The target is an AraC family transcriptional regulator from Gammaproteobacteria.

Target sequence: MILRTQPRKELPVSRKIVILVFEDAILSSTAAPIDIFSRSNEILHANQMPNGFDVVLLAPTPNTVALGPHSLFNCTLGLNDLPPEPAGHKHTLILIPAYAGHWDDVLEKNRAILPWLKAHYHCGTEIASLCTGSYFLAEAGLLDNQECTSHWASVDDLRTRYPSIKVQPDAVVTDNAGIYTGGGAFSSLNLILYLVEKFCGYQIGIQVAKTFSIHRDHINQAHFAIFNGLSGHGDTLILKAQAFIEDNFASNPSVEDVAEKVNMSKRNFIRRFKQAVNQTPTEYMQRVKIEAAKKSLELSQKNIQTVLNDVGYTDTKTFRDTFKRITGITPQEYRRKYAR

Starting minibinder sequence: MSEEARRRVREHKEQLRLAVEDLREYVRRGGTNPERYNNDFAEIREFIYLILYYAGNEEAERLAREMTRAAEEGDFERAGRAAERAYEILRRL

Co-folded model of the target and the binder:
Amino acid sequence: MILRTQPRKELPVSRKIVILVFEDAILSSTAAPIDIFSRSNEILHANQMPNGFDVVLLAPTPNTVALGPHSLFNCTLGLNDLPPEPAGHKHTLILIPAYAGHWDDVLEKNRAILPWLKAHYHCGTEIASLCTGSYFLAEAGLLDNQECTSHWASVDDLRTRYPSIKVQPDAVVTDNAGIYTGGGAFSSLNLILYLVEKFCGYQIGIQVAKTFSIHRDHINQAHFAIFNGLSGHGDTLILKAQAFIEDNFASNPSVEDVAEKVNMSKRNFIRRFKQAVNQTPTEYMQRVKIEAAKKSLELSQKNIQTVLNDVGYTDTKTFRDTFKRITGITPQEYRRKYAR
Amino acid sequence: MSEEARRRVREHKEQLRLAVEDLREYVRRGGTNPERYNNDFAEIREFIYLILYYAGNEEAERLAREMTRAAEEGDFERAGRAAERAYEILRRL
């Protein structure tokens, strides 16, 4: 019995990936993310990290949806089964596949998606669009005055329909305030790889890219991607607090110091932080420190005392106990297993 | 609109009422912190969009956008008026 594996739930937080399966969605644009996120989970498990992604298929109403003559997608969830909620859905990404056909027809059939996207975004859910899927974001008003990319053939039409959008046809990926857009055809797979690296880290991103033989033109999300998965919420004030912690963890700022930086009382700050991140500020800082220690152990020959001091610990026993609780093994065992 | 949707809307209206009242009280006590205003308006905006999901209203949505734009420009009086007007519309839905 392997019940003792529960401590690994303190490692990277699972993220829900909600893939919209609507009548006119393109098969490859719908299916490829399923495969990439599923393989990413296998790679995470092989690296002793728990599942990164919980993939869910959602149609506008619960239904079996045919995407072309040779595929059926069984979607037991509809829009009403994932309503927007106060404080948003924690660590949730809605993914919009490319559509086939004419936008006016697609919009008419799928108009109910727009208010759902708006409300989710304003309550902290992140949204990604592949190729022509960006038309849904544009129509919902979520790209107003923002840069986006899309299918190259759509550039002129997007500019005409939505003149406030800064369409960037040469961009592989755009990433702005929880809205992600990817380019056309198979180049939109770079958005999926970008998300994997952002949420799971550089090493996982490389392994996934190699597995799918995908060239990584713009994936550049270094060393805090797993930890950055905890930043996938819409609470801007808590995002600022997280950034401050990430920049200053080694100096051991107090919870009160962080709360003052975001102009909140300590009590209110702890409550809002827990709501947004599902961790206390203290727990979060410990994980930031341990992630930095993991990198130091992988990439340097510094002795353990220097590693712990560099990330803000002074007591060796405290560091070892915290490191083992979070990672499952001691710092020395970690270095032996993962050092270059 | 289903019974569950009506319950959610009532809950969101109550939270919107509390957020608007908290902001009004802050202003009454002479509060002047720009970051506090922005944080309070963000909460109000969230509950406005939660209600709009169920009950749609173009004027309330326009007011939510005006509130956000005004707060970003530092015009908290205009942002507050837009918030109050949006609440008055939405409470009647």

All structures here are computed, and each outcome reflects how a predicted interface scores, not an affinity anyone has measured.

What do R45L and Y49T do in the binder's second helix? The variant scores far below the starting design and is dropped. Arg45 and Tyr49 originally lie against the target's His122, with Arg45 also hydrogen-bonding to it. Leucine cannot form that bond and threonine offers less surface, which may explain why no reliable binding arrangement emerges.

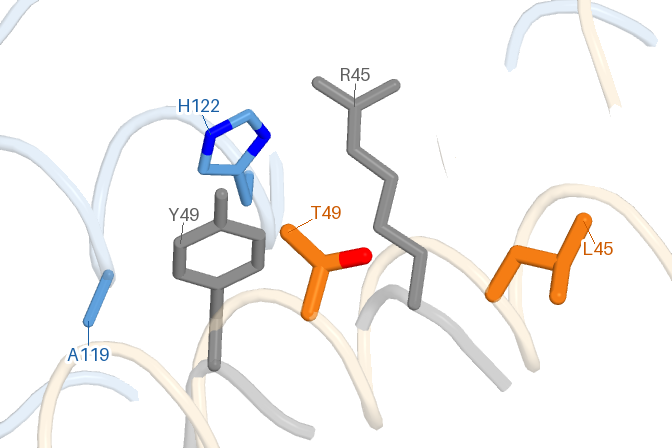
R45L and Y49T are overlaid on the earlier pose near target Ala119 and His122, with old side chains gray, new ones orange and target residues blue. In every panel, a dashed line is a polar contact in that particular model; only those that persist from model to model count as bonds in the text.

How does E61A, in the third helix, fare? The modelled interface deteriorates sharply, so the starting design stays. Binder Glu61 rests against target Lys118 and forms a salt bridge with it. Alanine has neither the reach nor the charge, and the binder can no longer be placed with confidence.

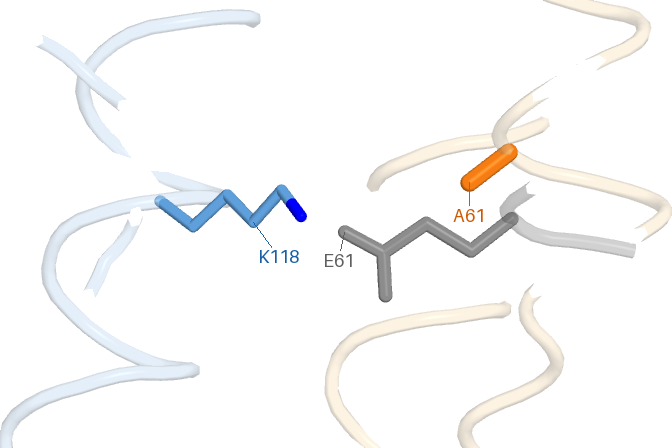
E61A is shown with target Lys118.

What about E61R at the same position? It scores about level with the starting design and is not kept. The salt bridge gives way to a positive charge near the target's positive Lys118. The contacts do not explain this tolerance, but it suggests that the bridge is not indispensable.

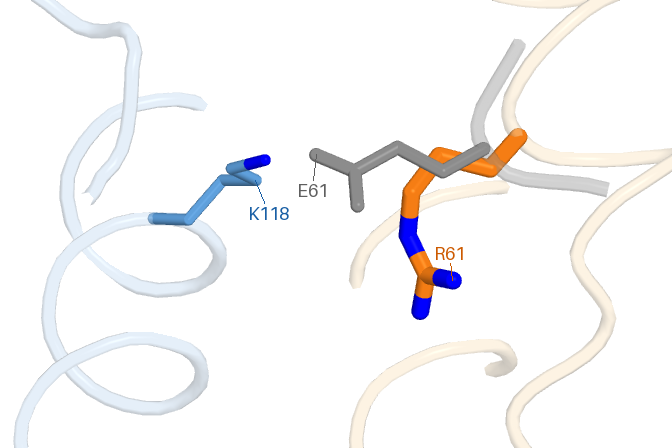
E61R is shown with target Lys118.

What follows from combining R8E, R45L and L50R? Predicted affinity decreases greatly, and the variant, which has no dependable pose, is discarded. Arg8, in the binder's first helix, originally touches target Pro83 and pairs with Glu85, which glutamate would repel. Binder Leu50 nestles among target Pro84, Glu85, Pro86 and Cys123, a largely nonpolar spot that probably suits arginine poorly. Leucine at 45 again removes a hydrogen-bonding group, so any of these mutations could be responsible.

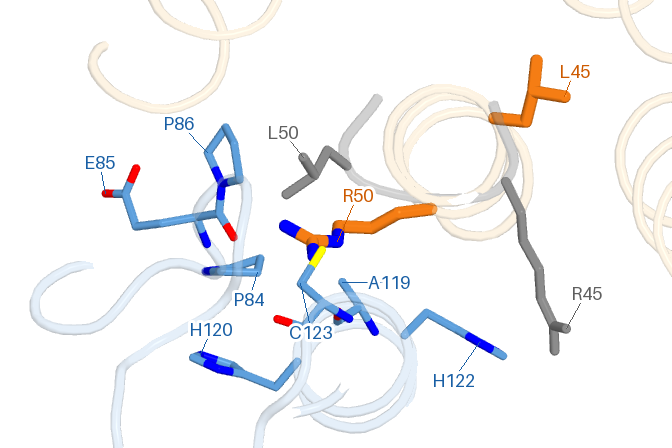
L50R and R45L are overlaid on the earlier pose beside target Pro84, Pro86, His122 and Cys123.

How do Y53R and E61K perform together? They score far below the starting design, which remains in place, and the model finds no convincing complex. Tyr53, in the binder's second helix, normally meets target Pro84, Pro115 and Trp116, ring-shaped partners well suited to an aromatic side chain. Since arginine is tolerated at 61, losing Tyr53 is the likelier cause, though the lysine is not tested alone.

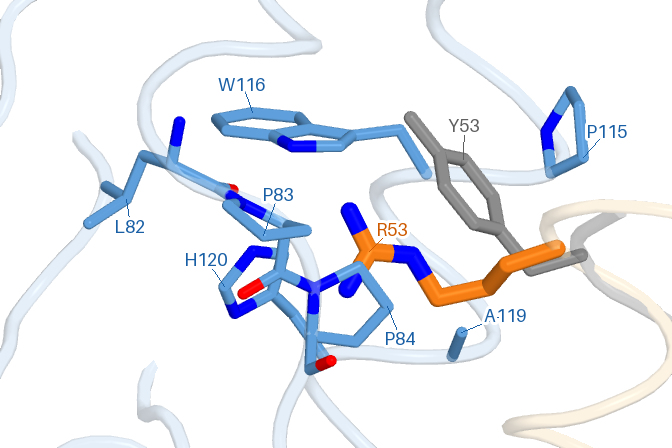
Y53R is overlaid on the earlier pose near target Pro84, Pro115 and Trp116.

What happens with H12Y, R29S and F47Y? The modelled interface improves greatly, making this the best design so far. Binder positions 12 and 47, on the first and second helices, contact target Pro86 before and after, while position 29 has no lasting contact in either form. Aromatic faces stack well against proline, and tyrosine may cover it better, but the unchanged partners do not reveal which mutation helps.

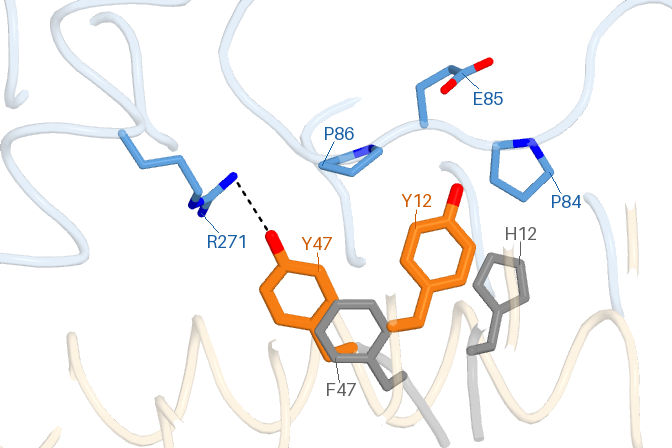
H12Y and F47Y are shown around target Pro84, Glu85 and Pro86.

Where does Q15R, in the first helix, lead? Predicted affinity increases, and the mutation is carried forward. Binder Gln15 hydrogen-bonds to target Arg267, whereas Arg15 finds no consistent partner and the binder shifts. Repulsion between the arginines might encourage that move, but the contacts alone do not account for the gain.

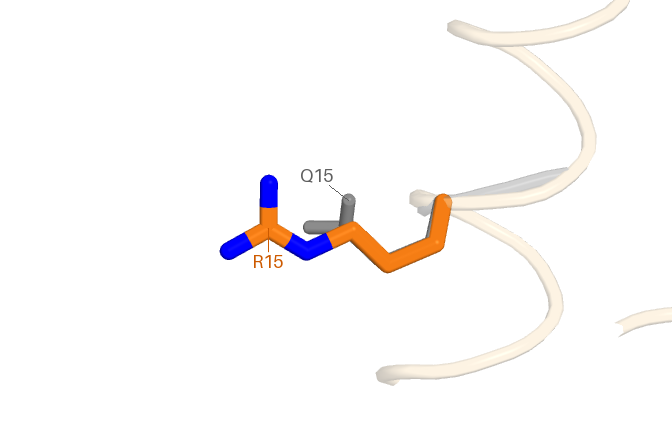
Q15R is shown with the old binder overlaid on the new pose and no target residue close enough to draw.

What is the effect of Y49L with Y53W? The pair scores far below the best design so far and is set aside, with no trustworthy pose. At this stage, binder Tyr49 lies along target Lys118 and His122, and Tyr53 sits among Pro84, Pro115, Trp116 and Ala119. Leucine gives up a flat ring, and tryptophan may be too bulky, but their effects cannot be separated.

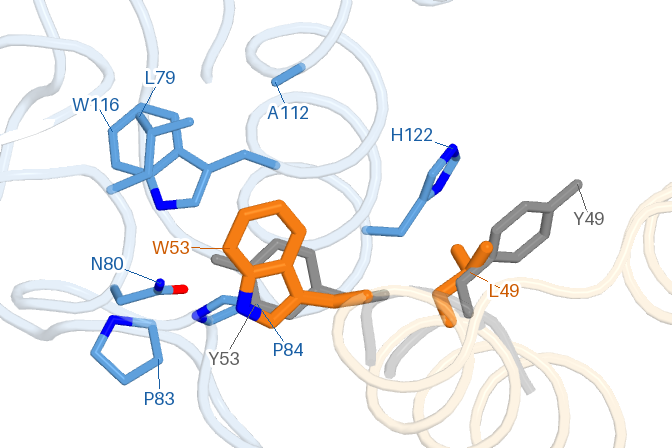
Y49L and Y53W are shown near target Pro84, Trp116 and His122.

How does a step with R8V and E72D turn out? Predicted affinity decreases, and neither mutation is retained. Binder Arg8 only grazes the target's Pro83–Glu85 loop here, and valine makes no regular contact. In the third helix, Asp72 preserves Glu72's salt bridge to target Lys274 and its contact with Thr280. Binder Arg45 also loses its packing against target His122, so part of the cost may be indirect.

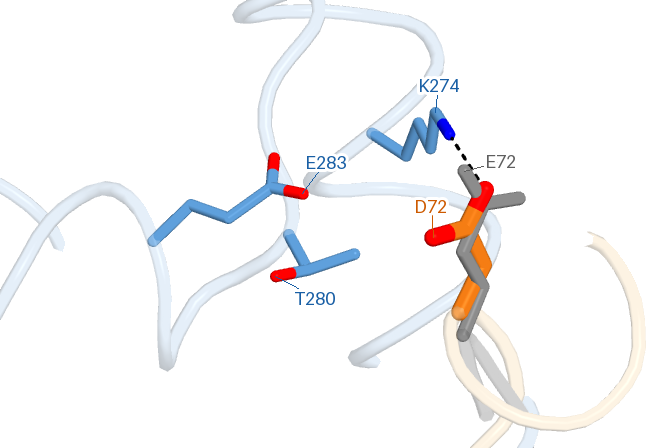
E72D is shown with target Lys274, Thr280 and Glu283.

What comes of A42K and R45K in the second helix? The variant scores above the best design so far and replaces it. Binder Ala42 brushes target Arg325, while Lys42 has no stable partner, and Lys45 touches target His122 more lightly than arginine does. However, the binder repositions and its Arg8 settles against target Pro83, so the benefit may lie in the overall fit.

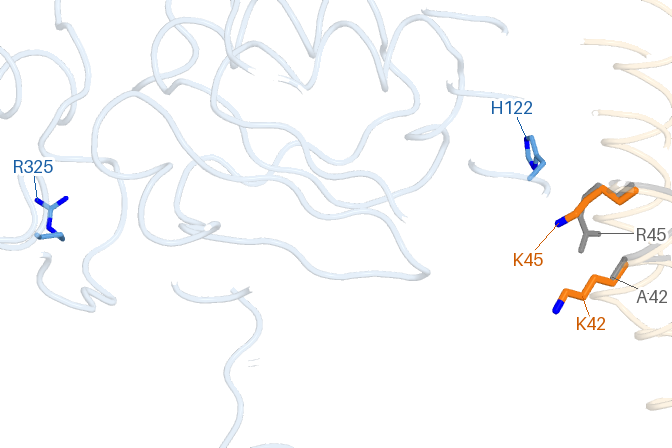
A42K and R45K are shown with target His122 and Arg325.

And if Y12Q is paired with Y54M? The modelled interface deteriorates markedly, and the step is rejected. Binder Gln12 hardly reaches target Pro86, which tyrosine covers, and Met54 loses Tyr54's faint contact with target Pro83. The pose moves as well. Losing the ring at 12 is a plausible cause, although this step does not isolate it.

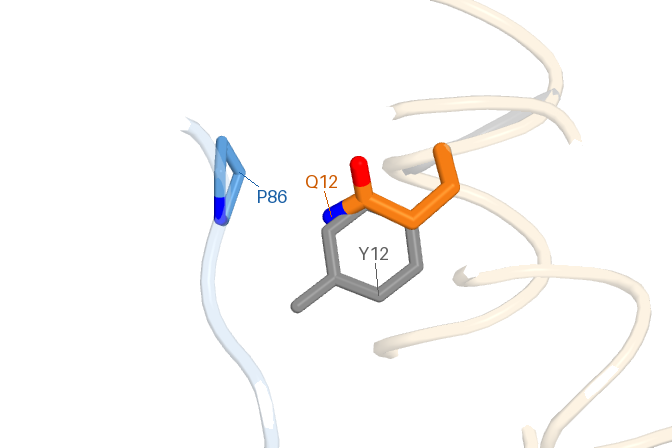
Y12Q is shown near target Pro86, with the old binder overlaid on the new pose.

How do Y12F and E46K compare? Predicted affinity increases, giving a new best design so far. Binder Phe12 still covers target Pro86, suggesting that the hydroxyl is unnecessary. In the second helix, Glu46 hydrogen-bonds to the backbone of target Ala87 and touches Cys123. Lys46 bonds to the Pro86 backbone instead and lies against Pro86, His122 and Cys123. Its long chain and amine seem well matched to that site, though the mutations arrive together.

Elsewhere, binder Arg8 trades its Pro83 contact for a hydrogen bond to the target's Pro84 backbone, and Lys45 closes in on His122. Binder Tyr53 gains a hydrogen bond to target Asn80 but leaves Ala119, and Leu50 leaves Glu85.

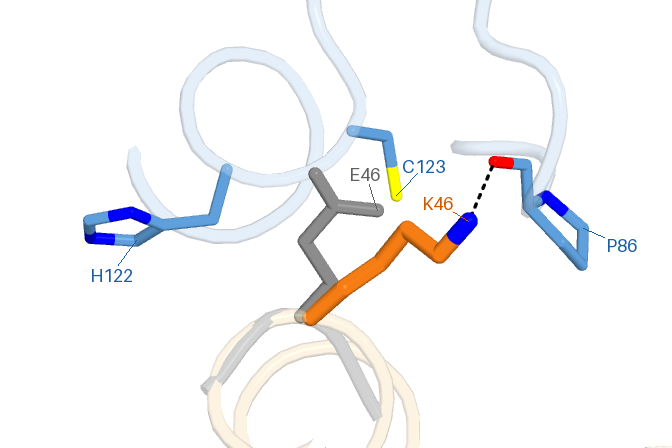
E46K is shown with target Pro86, His122 and Cys123, with the old binder overlaid on the new pose.

What does E61Y do? It scores far below the best design so far, so glutamate stays. Binder Tyr61 still touches target Lys118, but the salt bridge disappears, as does Arg8's backbone hydrogen bond. New contacts from binder Tyr49 to target Ala119, and from binder Glu72 to target Asn145, do not compensate. Given the alanine and arginine results, this exposed position may prefer a long, flexible, charged side chain.

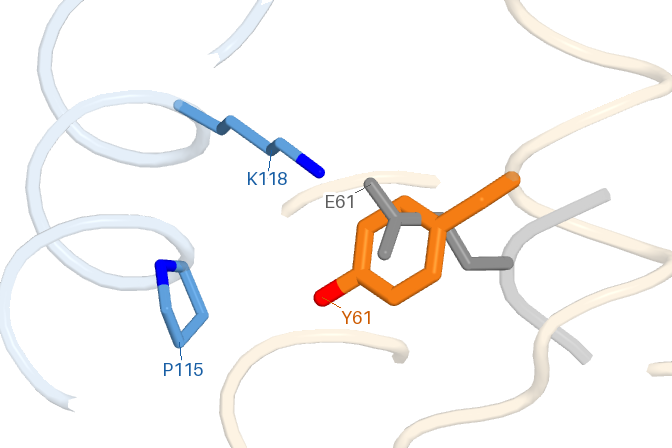
E61Y is shown with target Pro115 and Lys118.

What results from Y49H and L50I? Predicted affinity decreases steeply, and the pair is not adopted. Binder His49 keeps tyrosine's partners, target Lys118 and His122, and adds Ala119, while binder Glu72 gains a hydrogen bond to target Asn145. Binder Ile50 holds on to target Pro86 and Cys123 but misses Pro84. Isoleucine branches nearer the backbone than leucine and may fit less well, though histidine could share the blame.

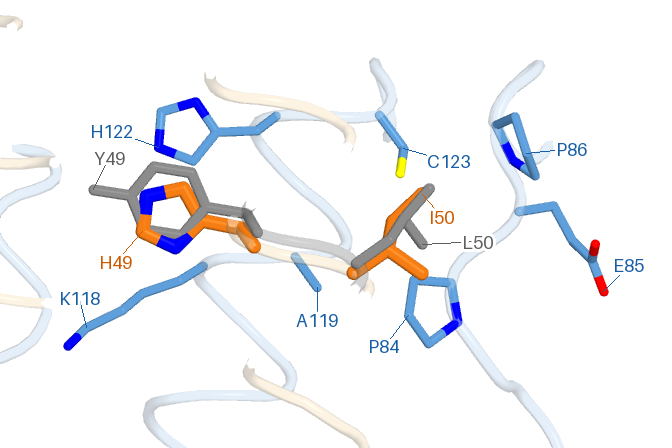
Y49H and L50I are shown among target Pro84, Pro86, Lys118, Ala119, His122 and Cys123.

How does the binder respond to K45L and L50W? The modelled interface deteriorates severely, no credible pose remains, and the best design so far stands. Leucine removes the charge from binder Lys45, beside target His122. Tryptophan may overfill the space that binder Leu50 occupies between target Pro84, Pro86 and Cys123. Either could be at fault.

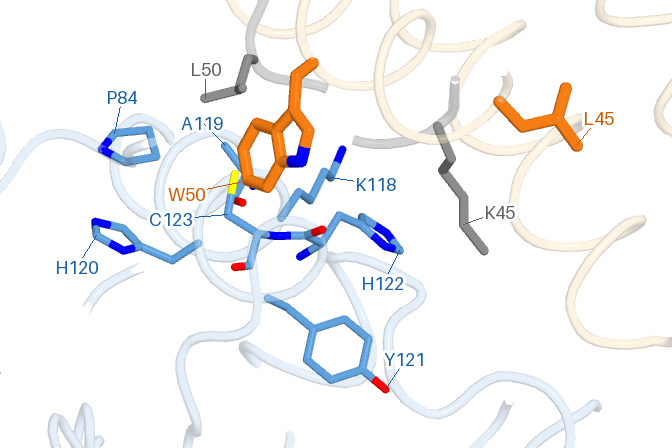
K45L and L50W are overlaid on the earlier pose near target Pro84, His122 and Cys123.

The best design overall carries H12F, Q15R, R29S, A42K, R45K, E46K and F47Y. It scores far above the start, with a confidently predicted interface.

Final sequence: MSEEARRRVREFKERLRLAVEDLREYVRSGGTNPERYNNDFKEIKKYIYLILYYAGNEEAERLAREMTRAAEEGDFERAGRAAERAYEILRRL

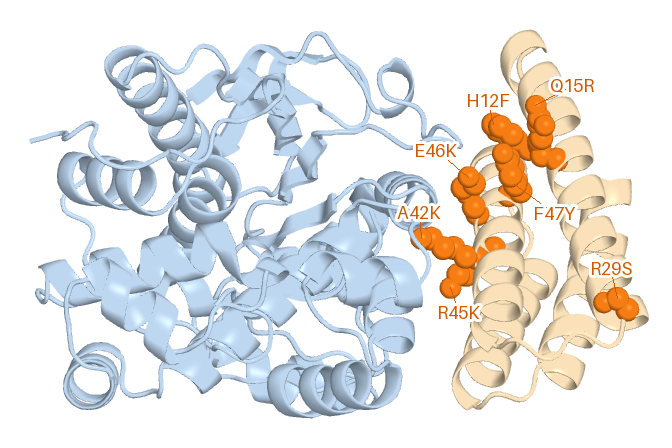
The final complex shows the target in pale blue, the binder in pale orange and side chains that differ from the start as orange spheres.

The predictions favor a binder that spans the target's Pro84–Pro86 loop and its helix from Pro115 to Cys123. They favor aromatic rings at binder positions 12 and 47 against Pro86, leucine at 50 between the prolines and Cys123, and tyrosines at 49 and 53 along that helix. Around this core, binder Lys45 and Lys46 reach target His122, and Lys46 and Arg8 hydrogen-bond to the loop's backbone. Salt bridges join binder Arg8, Glu61 and Arg65 to target Glu85, Lys118 and Asp144, respectively.

The clearest mutations to avoid are alanine and tyrosine at 61, each tested alone. The predictions also disfavor replacing Arg8, Tyr49, Leu50 or Tyr53, or placing glutamine at 12 or leucine at 45, although that evidence comes only from combined mutations.